Designing a nanobody against a bacterial glutaredoxin

How does a binder cover an oily patch without stranding the charges beside it? That was the problem posed by this site on a glutaredoxin from Pseudomonadota, where exposed proline and phenylalanine side chains lay among aspartates and arginines. Every structure and outcome described here was a model's prediction, and none came from an experiment.

Target sequence: MTRKIEVYIKPGCPFCTAAGRLLKSKGAAWTEIDIAAEPDRREEMIERSGGRRTVPQLFIGDEHVGGFDDLDALDQEGALDRMLAGD

Starting nanobody: QVQLQESGGGLVQAGGSLRLSCAASGSTSGINWMGWYRQAPGKQRELVAVIYRRHEIMADSVKGRFTISRDNAKNTVYLQMDSLRPEDTAVYYCNAGGPIYSAEQYWGQGTQVTVSS

The predicted pose of the binder on its target:
Amino acid sequence: MTRKIEVYIKPGCPFCTAAGRLLKSKGAAWTEIDIAAEPDRREEMIERSGGRRTVPQLFIGDEHVGGFDDLDALDQEGALDRMLAGD
Amino acid sequence: QVQLQESGGGLVQAGGSLRLSCAASGSTSGINWMGWYRQAPGKQRELVAVIYRRHEIMADSVKGRFTISRDNAKNTVYLQMDSLRPEDTAVYYCNAGGPIYSAEQYWGQGTQVTVSS
């Protein structure tokens, strides 16, 4: 079983688009949580992320990965492939 | 404190090309990304393209037809629009922002692009 991936997003967010494309390039599946469509999920995002107020915010299992810059950095280091594999 | 000025819009026949430019002026040292949104009559504003560091983030509807680039020395972003279609008709807005974790954004006044059949 692959780990659950959740991504908080808003419509029109280019970095949300970039994050999704990166995950797709790895063959990952993820759930999108649209904080514009479900405004109460914005406070959830802030709490789970330890105060981050911008989208995207990515979670793999219970672990907060961060935003697009954080995801991109993990990929450049090779760590993202390991995280997605459950290592 | 940042002003964005678009240019290059106009009327063009389907299949034609236009190049949009957007020059940033003012306190530009804090601009981290620049890009383009568009709004057709009666529709919501939608992403066209954003350039950020090595990343060029293009909407699926324009991939392969539009190219985004920038000249950092001139604080200018460009949108090369090829193979234009009537559905590309919209006001095109230059958009820029500071650090990726900041909500601060700047918008231009917009430039009209009209694609006739």
């Amino acid at each position: 079983m692959t780990r659950k991936i959740e991504v908080y997003i808003k419509p029109g967010c280019p970095f949300c688009t970039a994050a999704g494309r990166l995950l797709k390039s790895k063959g990952a599946a993820w759930t999108e949580i649209d904080i514009a469509a479900e405004p109460d999920r914005r406070e959830e995002m802030i709490e789970r992320s330890g105060g981050r107020r911008t989208v995207p915010q990515l979670f793999i299992g219970d672990e907060h990965v961060g935003g697009f810059d954080d995801l991109d950095a993990l990929d450049q280091e090779g760590a993202l492939d390991r995280m997605l594999a459950g290592d | 404190q940042v002003q964005l000025q678009e240019s290059g819009g106009g009327l063009v026949q389907a299949g034609g090309s236009l190049r949009l430019s957007c020059a940033a002026s003012g306190s530009t040292s804090g601009i981290n990304w620049m890009g383009w949104y568009r709004q057709a009559p009666g529709k919501q504003r939608e992403l066209v393209a954003v350039i950020y560091r090595r990343h060029e983030i293009m909407a699926d509807s324009v991939k392969g037809r539009f190219t985004i680039s920038r000249d950092n020395a001139k604080n200018t972003v460009y949108l090369q629009m090829d193979s234009l279609r009537p559905e590309d008709t919209a006001v095109y807005y230059c958009n820029a922002g500071g650090p990726i974790y900041s909500a601060e954004q700047y918008w231009g006044q917009g430039t009209q692009v009209t694609v006739s059949s």

Residues are numbered sequentially along each chain, without an antibody numbering scheme.

At the start, the binder's Trp33, Leu47, Val50, Tyr52, Ile57 and Ile100 gathered around the target's Pro14 and Phe15, while its His55 and Ile100 met the target's Phe68. In CDR2, Arg53 and Arg54 formed salt bridges with the target's Asp69 and Asp72, respectively. Each design was built on, and compared with, the best so far, which we call the baseline.

Design 1. With histidine in place of Arg54 and leucine in place of Tyr101, the nanobody was predicted to bind worse. The shorter, largely neutral histidine lost the salt bridge to the target's Asp72 and only brushed Gln76. Leucine, in CDR3, rested against the target's Arg52 but had no hydroxyl to continue the hydrogen bond to Asp70. The binder's Tyr52 and Arg53 also let go of the target's Asp69, so its hold on the acidic edge loosened broadly.

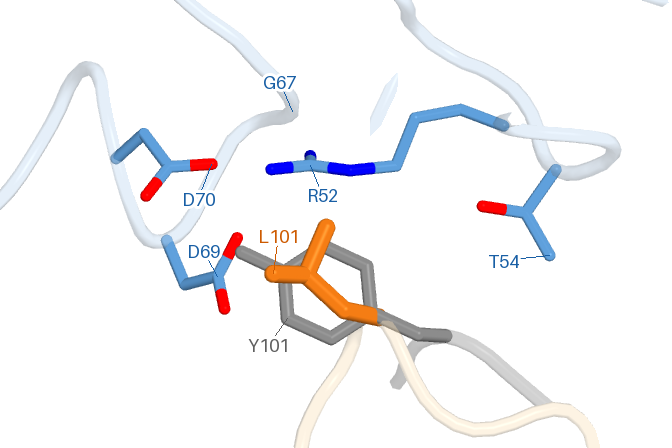
Leucine in place of Tyr101 near the target's Arg52, Asp69 and Asp70, with the old side chain gray, the new one orange and target residues blue. These views use one predicted model apiece and draw its polar contacts as dashes; the discussion ignores those that don't recur across predictions.

Design 2. Aspartate in place of Tyr52, with methionine in place of Ile100, was predicted to be damaging. Where tyrosine had hydrogen-bonded to the target's Asp69, aspartate brought a like charge close, a plausible source of repulsion. The pose shifted, and the binder's Arg53 and Arg54 lost their salt bridges. Methionine ended up at the target's Lys10 and Arg53, away from the phenylalanines that isoleucine had covered.

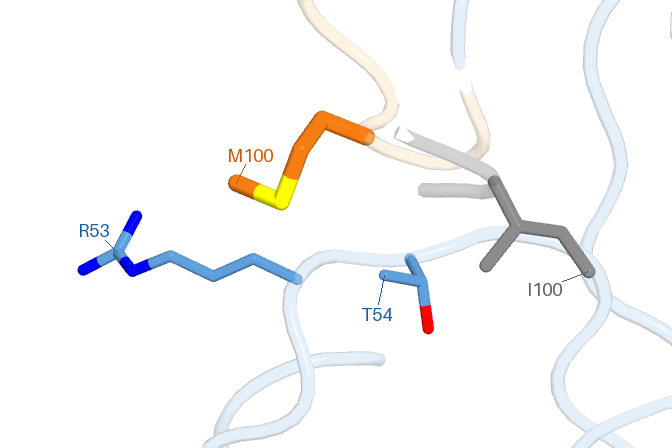
Methionine in place of Ile100 near the target's Arg53 and Thr54, with the old binder laid onto the new pose.

Design 3. Isoleucine in place of Arg53 and serine in place of Ile57 were together predicted to be severely damaging. No reliable arrangement of the complex emerged. Arginine had paired with the target's Asp69, and Ile57 had covered its Pro14, Phe15, Thr17 and Ala18, so removing either the charge or the nonpolar bulk could have been responsible.

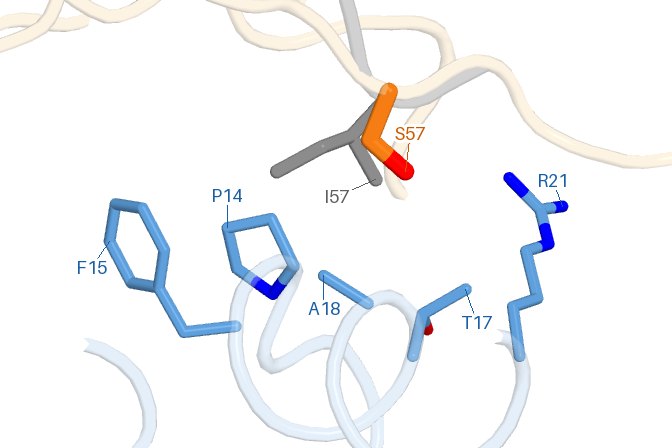
Serine in place of Ile57, laid onto the earlier pose beside the target's Pro14, Phe15, Thr17 and Ala18.

Design 4. Tyrosine in place of Met58 and lysine in place of Gly98 gave a design predicted to bind worse. Neither new residue settled against the target, and the backbone hydrogen bond from position 58 to the target's Arg21 disappeared. The binder's Tyr52 and Arg53 again left the target's Asp69, suggesting an indirect effect on the loops.

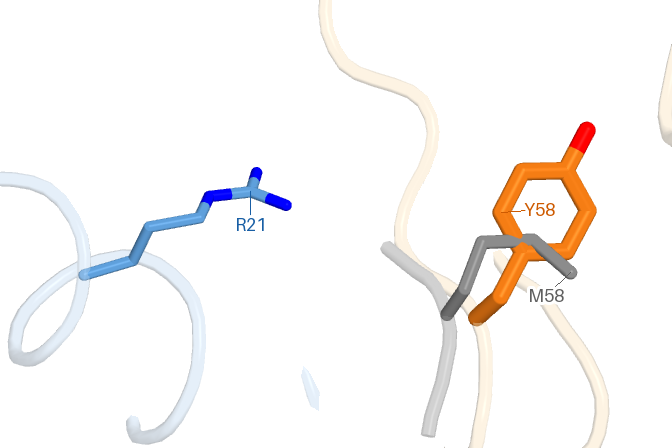
Tyrosine in place of Met58, shown with the target's Arg21.

Design 5. Asparagine in place of Ile100, together with aspartate in place of Tyr101, was predicted to bind far worse. The complex could not be modelled with confidence. Judging from the old contacts, a polar amide was a poor cover for the target's Phe15 and Phe68, and a carboxylate a poor partner for its Asp70.

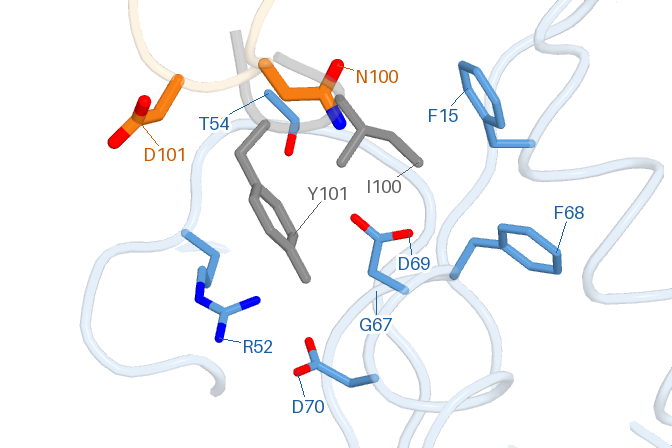
Asparagine in place of Ile100 and aspartate in place of Tyr101, laid onto the earlier pose near the target's Phe15, Phe68, Asp69 and Asp70.

Design 6. Lysine in place of Arg53, with arginine in place of Ser102, was predicted to be advantageous, and both entered the baseline. Position 53 stayed positive but switched its salt bridge from the target's Asp69 to Asp72, while Arg102, like serine, only grazed the target's Thr54. The binder's Arg54 gained the target's Asp75 as a partner, and its Val50 reached Phe15. These gains perhaps outweighed the hydrogen bonds lost by the binder's Tyr37 and Tyr52.

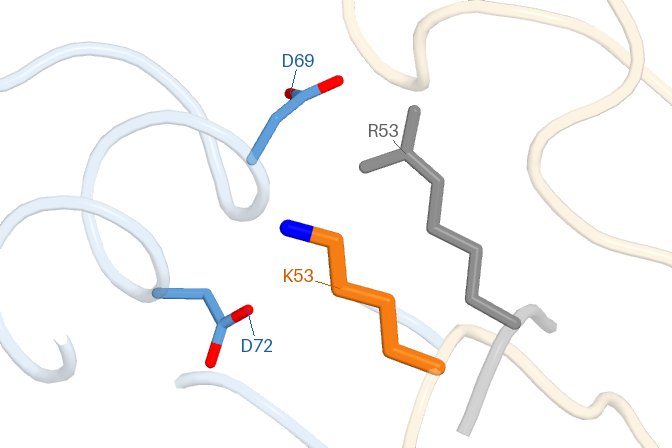
Lysine in place of Arg53, beside the target's Asp69 and Asp72.

Design 7. With tyrosine in place of Arg54 and phenylalanine in place of Tyr101, the design was predicted to bind worse. Tyr54 hydrogen-bonded to the target's Asp72 and Gln76, but a neutral side chain could not maintain the salt bridges to Asp72 and Asp75. Phenylalanine kept a backbone hydrogen bond to the target's Thr54 while losing contact with its Arg52. The lost charge was a likely, though unproven, cause.

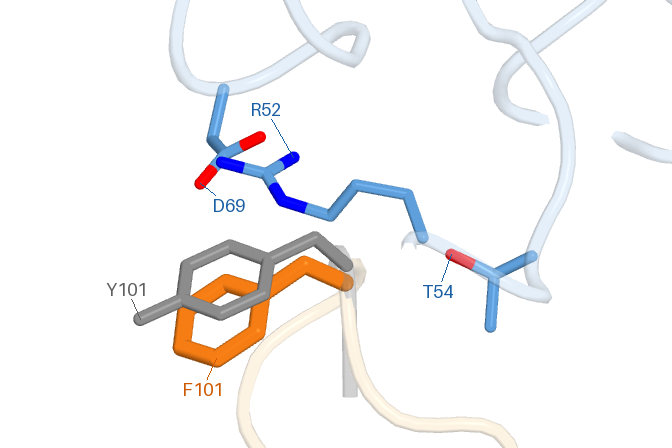
Phenylalanine in place of Tyr101, near the target's Arg52, Thr54 and Asp69.

Design 8. Phenylalanine in place of Tyr52 and aspartate in place of Glu56 were predicted to be damaging. The ring still lay against the target's Phe15 and Phe68, and now also against Asp69 and Asp72. Position 56 kept its backbone hydrogen bond to the target's Arg21. With nothing evidently lost, the contacts did not explain the result.

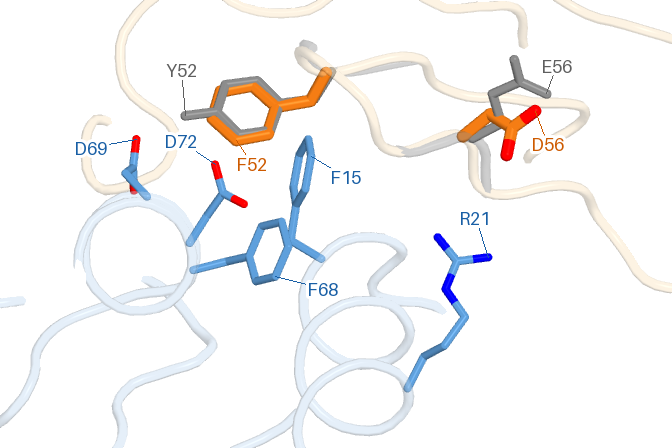
Phenylalanine in place of Tyr52 and aspartate in place of Glu56, with the target's Phe15, Arg21, Phe68, Asp69 and Asp72.

Design 9. Leucine in place of both Glu56 and Ile57 was predicted to bind far worse. Position 56 lost its backbone hydrogen bond to the target's Arg21, along with a negative charge that may have suited that neighbor. Leu57 still met the target's Pro14 and Ala18 but exchanged Thr17 for Phe15. Leucine branches farther from the backbone than isoleucine, which might have altered how this stretch sat.

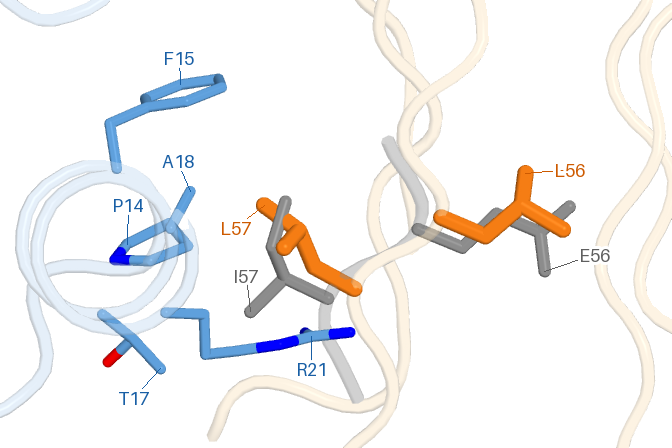
Leucine in place of both Glu56 and Ile57, beside the target's Pro14, Phe15, Thr17, Ala18 and Arg21.

Design 10. Leucine in place of Ile100 and arginine in place of Tyr101 were predicted to be advantageous, and this design became the baseline. Leucine preserved the cover over the target's Phe15, Phe68 and Asp69. Arginine, like tyrosine, lay against the target's Arg52, despite their like charges, and added salt bridges to Asp69 and Asp70. Those pairings plausibly compensated as the binder's Lys53 left the target's Asp72 and its Arg54 left Asp75.

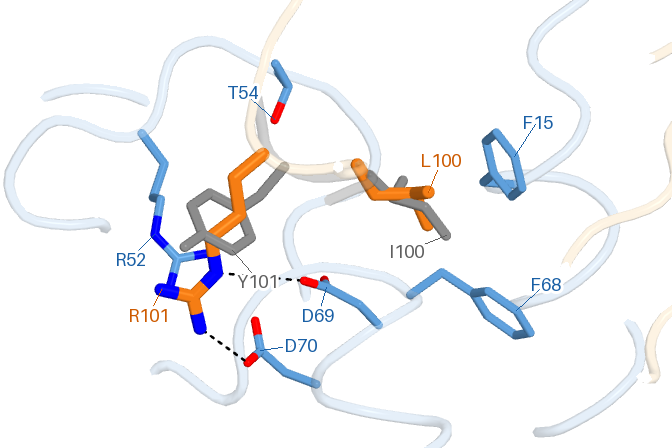
Leucine in place of Ile100 and arginine in place of Tyr101, with the target's Phe15, Arg52, Phe68, Asp69 and Asp70.

Design 11. Leucine in place of His55, with histidine in place of Arg101, was predicted to be severely damaging. Leucine still met the target's Phe68 but could not hydrogen-bond to Asp72. His101 made only glancing contacts, giving up the salt bridges to the target's Asp69 and Asp70. The binder's Arg54 also lost the target's Asp72 and Gln76, so both loops retreated from the acidic edge.

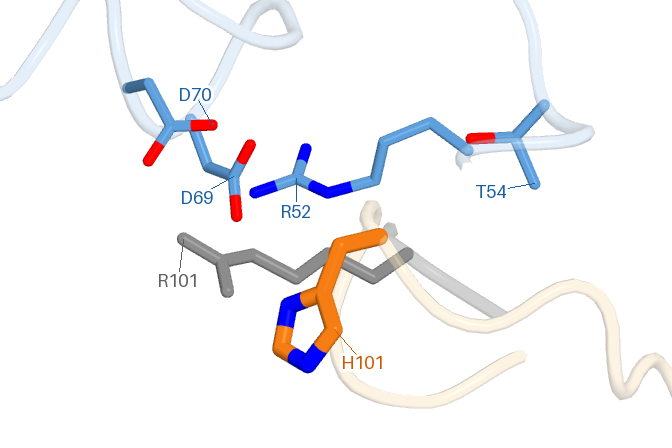
Histidine in place of Arg101, near the target's Arg52, Thr54, Asp69 and Asp70.

Design 12. With methionine in place of Leu100 and tyrosine in place of Arg102, the nanobody was predicted to bind better, and both changes were carried forward. Methionine covered the same target residues as leucine and added backbone hydrogen bonds to the target's Thr54 and Asp69; its flexible side chain perhaps let the loop settle. Tyr102 stayed peripheral. The binder's Glu56 regained a backbone hydrogen bond to the target's Arg21 as its Met58 and Asp60 let go, and its Arg101 no longer held steady salt bridges.

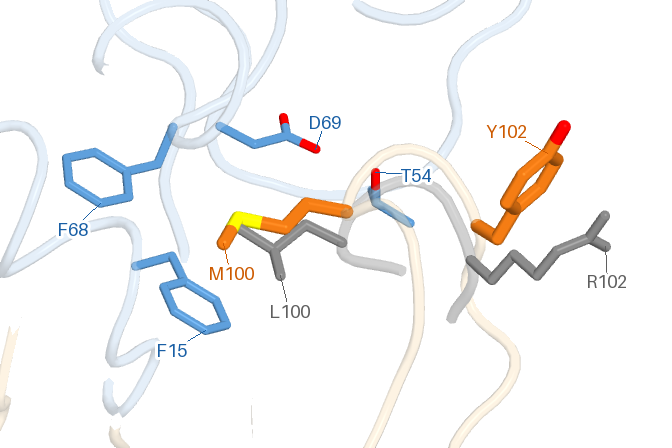
Methionine in place of Leu100 and tyrosine in place of Arg102, with the target's Phe15, Thr54, Phe68 and Asp69.

Design 13. Asparagine in place of Arg54 and glycine in place of Tyr102 were predicted to bind far worse. Short, neutral asparagine reached neither the target's Asp72 nor Gln76. Glycine lost a faint contact with the target's Thr54 and may have loosened CDR3, where Met100 lost its backbone hydrogen bond to the target's Asp69. New salt bridges from the binder's Lys53 and Arg101 did not make up the difference.

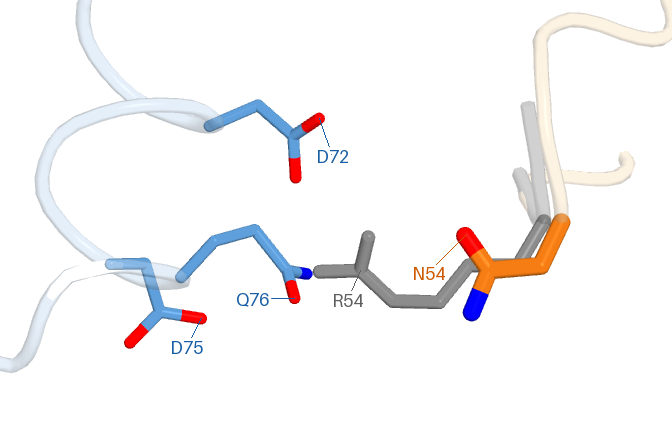
Asparagine in place of Arg54, with the target's Asp72, Asp75 and Gln76.

Design 14. Histidine in place of Tyr52, alongside arginine in place of His55, was predicted to be severely damaging. The model found no dependable placement for the binder. Both original rings had rested on the target's Phe68, and His55 had hydrogen-bonded to Asp72. A smaller, more polar ring and a long cation may have fitted that surface poorly, despite the acids nearby.

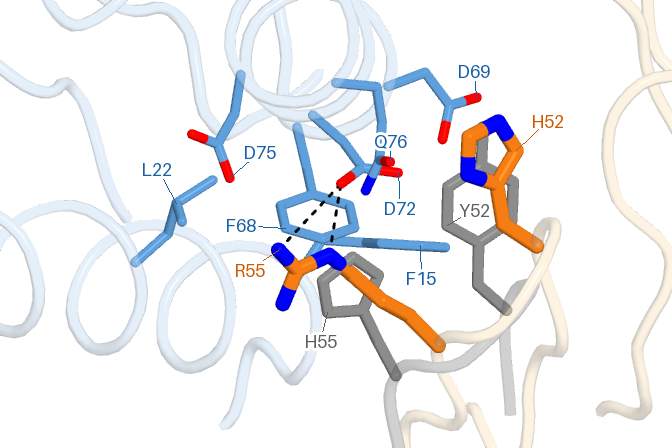
Histidine in place of Tyr52 and arginine in place of His55, with the target's Phe15, Phe68, Asp69 and Asp72.

Design 15. Tyrosine in place of Trp33 and threonine in place of Arg54 gave a design predicted to bind far worse. The smaller CDR1 ring still touched the target's Phe15, whereas threonine lost both Asp72 and Gln76. The binder's Lys53 took up the target's Asp72, apparently an insufficient substitute, although shrinking the ring may also have mattered.

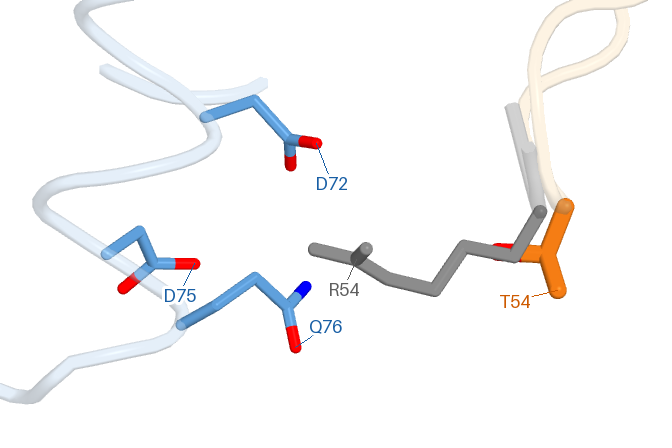
Threonine in place of Arg54, with the target's Asp72, Asp75 and Gln76.

Design 16. Aspartate in place of Glu56 and isoleucine in place of Met100 were predicted to be severely damaging. Aspartate kept the backbone hydrogen bond to the target's Arg21. Isoleucine covered the same patch as methionine but lost the backbone hydrogen bonds to the target's Thr54 and Asp69, and the binder's Arg54 slipped off the target's Gln76. Salt bridges gained by the binder's Lys53 and Arg101 again brought no rescue.

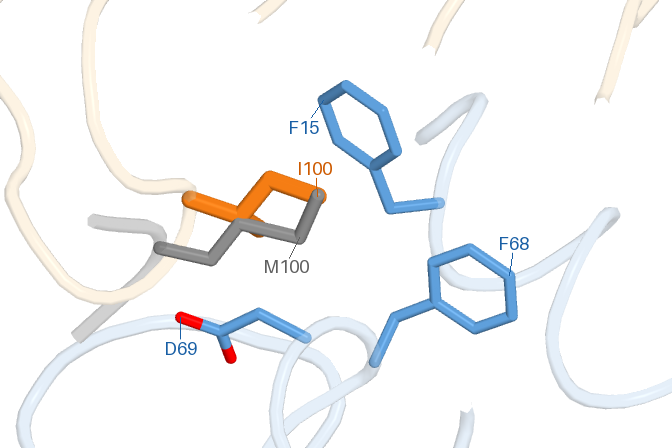
Isoleucine in place of Met100, against the target's Phe15, Phe68 and Asp69.

Design 17. With tyrosine in place of His55 and isoleucine in place of Met100, the nanobody was predicted to bind far worse. Tyrosine reproduced histidine's contacts with the target's Phe68 and Asp72. Isoleucine kept the backbone hydrogen bond to the target's Asp69 but lost the one to Thr54, and the binder's Arg54 again left the target's Gln76. The repetition cast suspicion on isoleucine, though these modest differences hardly explained so large a drop.

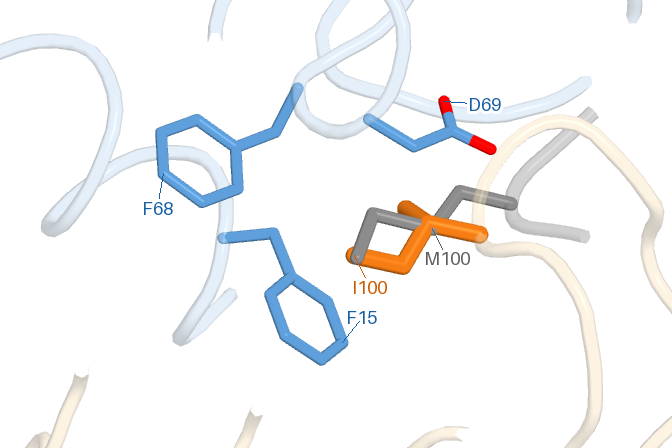
Isoleucine in place of Met100, shown with the target's Phe15, Phe68 and Asp69.

Design 18. Leucine in place of both His55 and Ala103 was predicted to be damaging. Leu103 made fuller contact with the target's loop at Arg53 and Thr54. But as in design 11, Leu55 kept only the target's Phe68, and the binder's Arg54 lost the target's Asp72 and Gln76. This suggested that His55 helped position its neighbor.

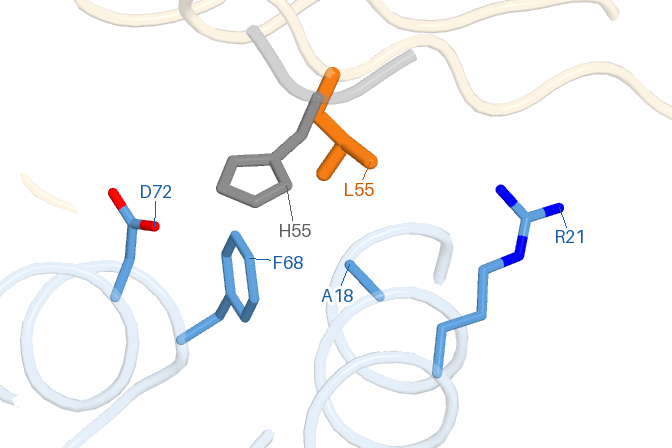
Leucine in place of His55, with the target's Ala18, Arg21, Phe68 and Asp72.

Design 19. Tyrosine in place of Val50, with leucine in place of Pro99, was predicted to bind far worse. No trustworthy complex was obtained. Valine had fitted against the target's Pro14 and Phe15, where a large ring might not have found room. Proline had only skimmed the target's Asp69 but may have shaped CDR3.

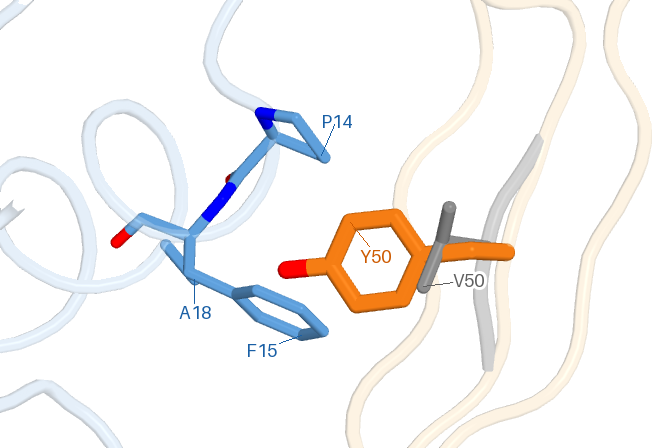
Tyrosine in place of Val50, laid onto the earlier pose beside the target's Pro14, Phe15 and Ala18.

The best overall was design 12, which had a confidently modelled interface and was predicted to bind far better than the start. It carried lysine in place of Arg53, methionine in place of Ile100, arginine in place of Tyr101 and tyrosine in place of Ser102.

Final nanobody: QVQLQESGGGLVQAGGSLRLSCAASGSTSGINWMGWYRQAPGKQRELVAVIYKRHEIMADSVKGRFTISRDNAKNTVYLQMDSLRPEDTAVYYCNAGGPMRYAEQYWGQGTQVTVSS

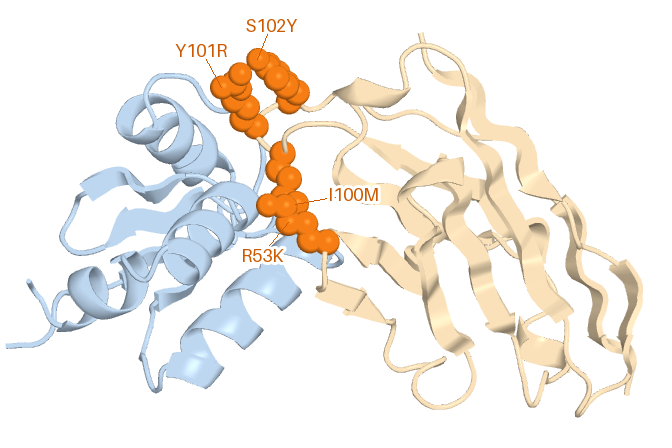
The whole final complex, with the target pale blue, the binder pale orange and side chains that differ from the start as orange spheres.

So what did this target want? Because changes came in pairs, each preference remains an inference. The predictions favored nonpolar cover over the target's Pro14, Phe15 and Phe68, supplied by the binder's Trp33, Leu47, compact Val50, aromatic Tyr52 and branched Ile57. At binder position 100 they favored a nonpolar side chain, ultimately methionine, with its backbone bonded to the target's Thr54 and Asp69.

Along the acidic edge, they favored the binder's long, positive Arg54, reaching the target's Asp72 and Gln76, and its His55, which both touched Phe68 and hydrogen-bonded to Asp72. Positive residues at binder positions 53 and 101 accompanied improvements, though their salt bridges came and went. The binder's Glu56, whose backbone held the target's Arg21, was best left alone.

The predictions disfavored designs that put acids near the target's Asp69 and Asp70, small polar residues at binder positions 57 or 100, a bulky ring at 50, or neutral residues at 54. Extra salt bridges elsewhere did not make up for disturbing the nonpolar core or the binder's Arg54 and His55.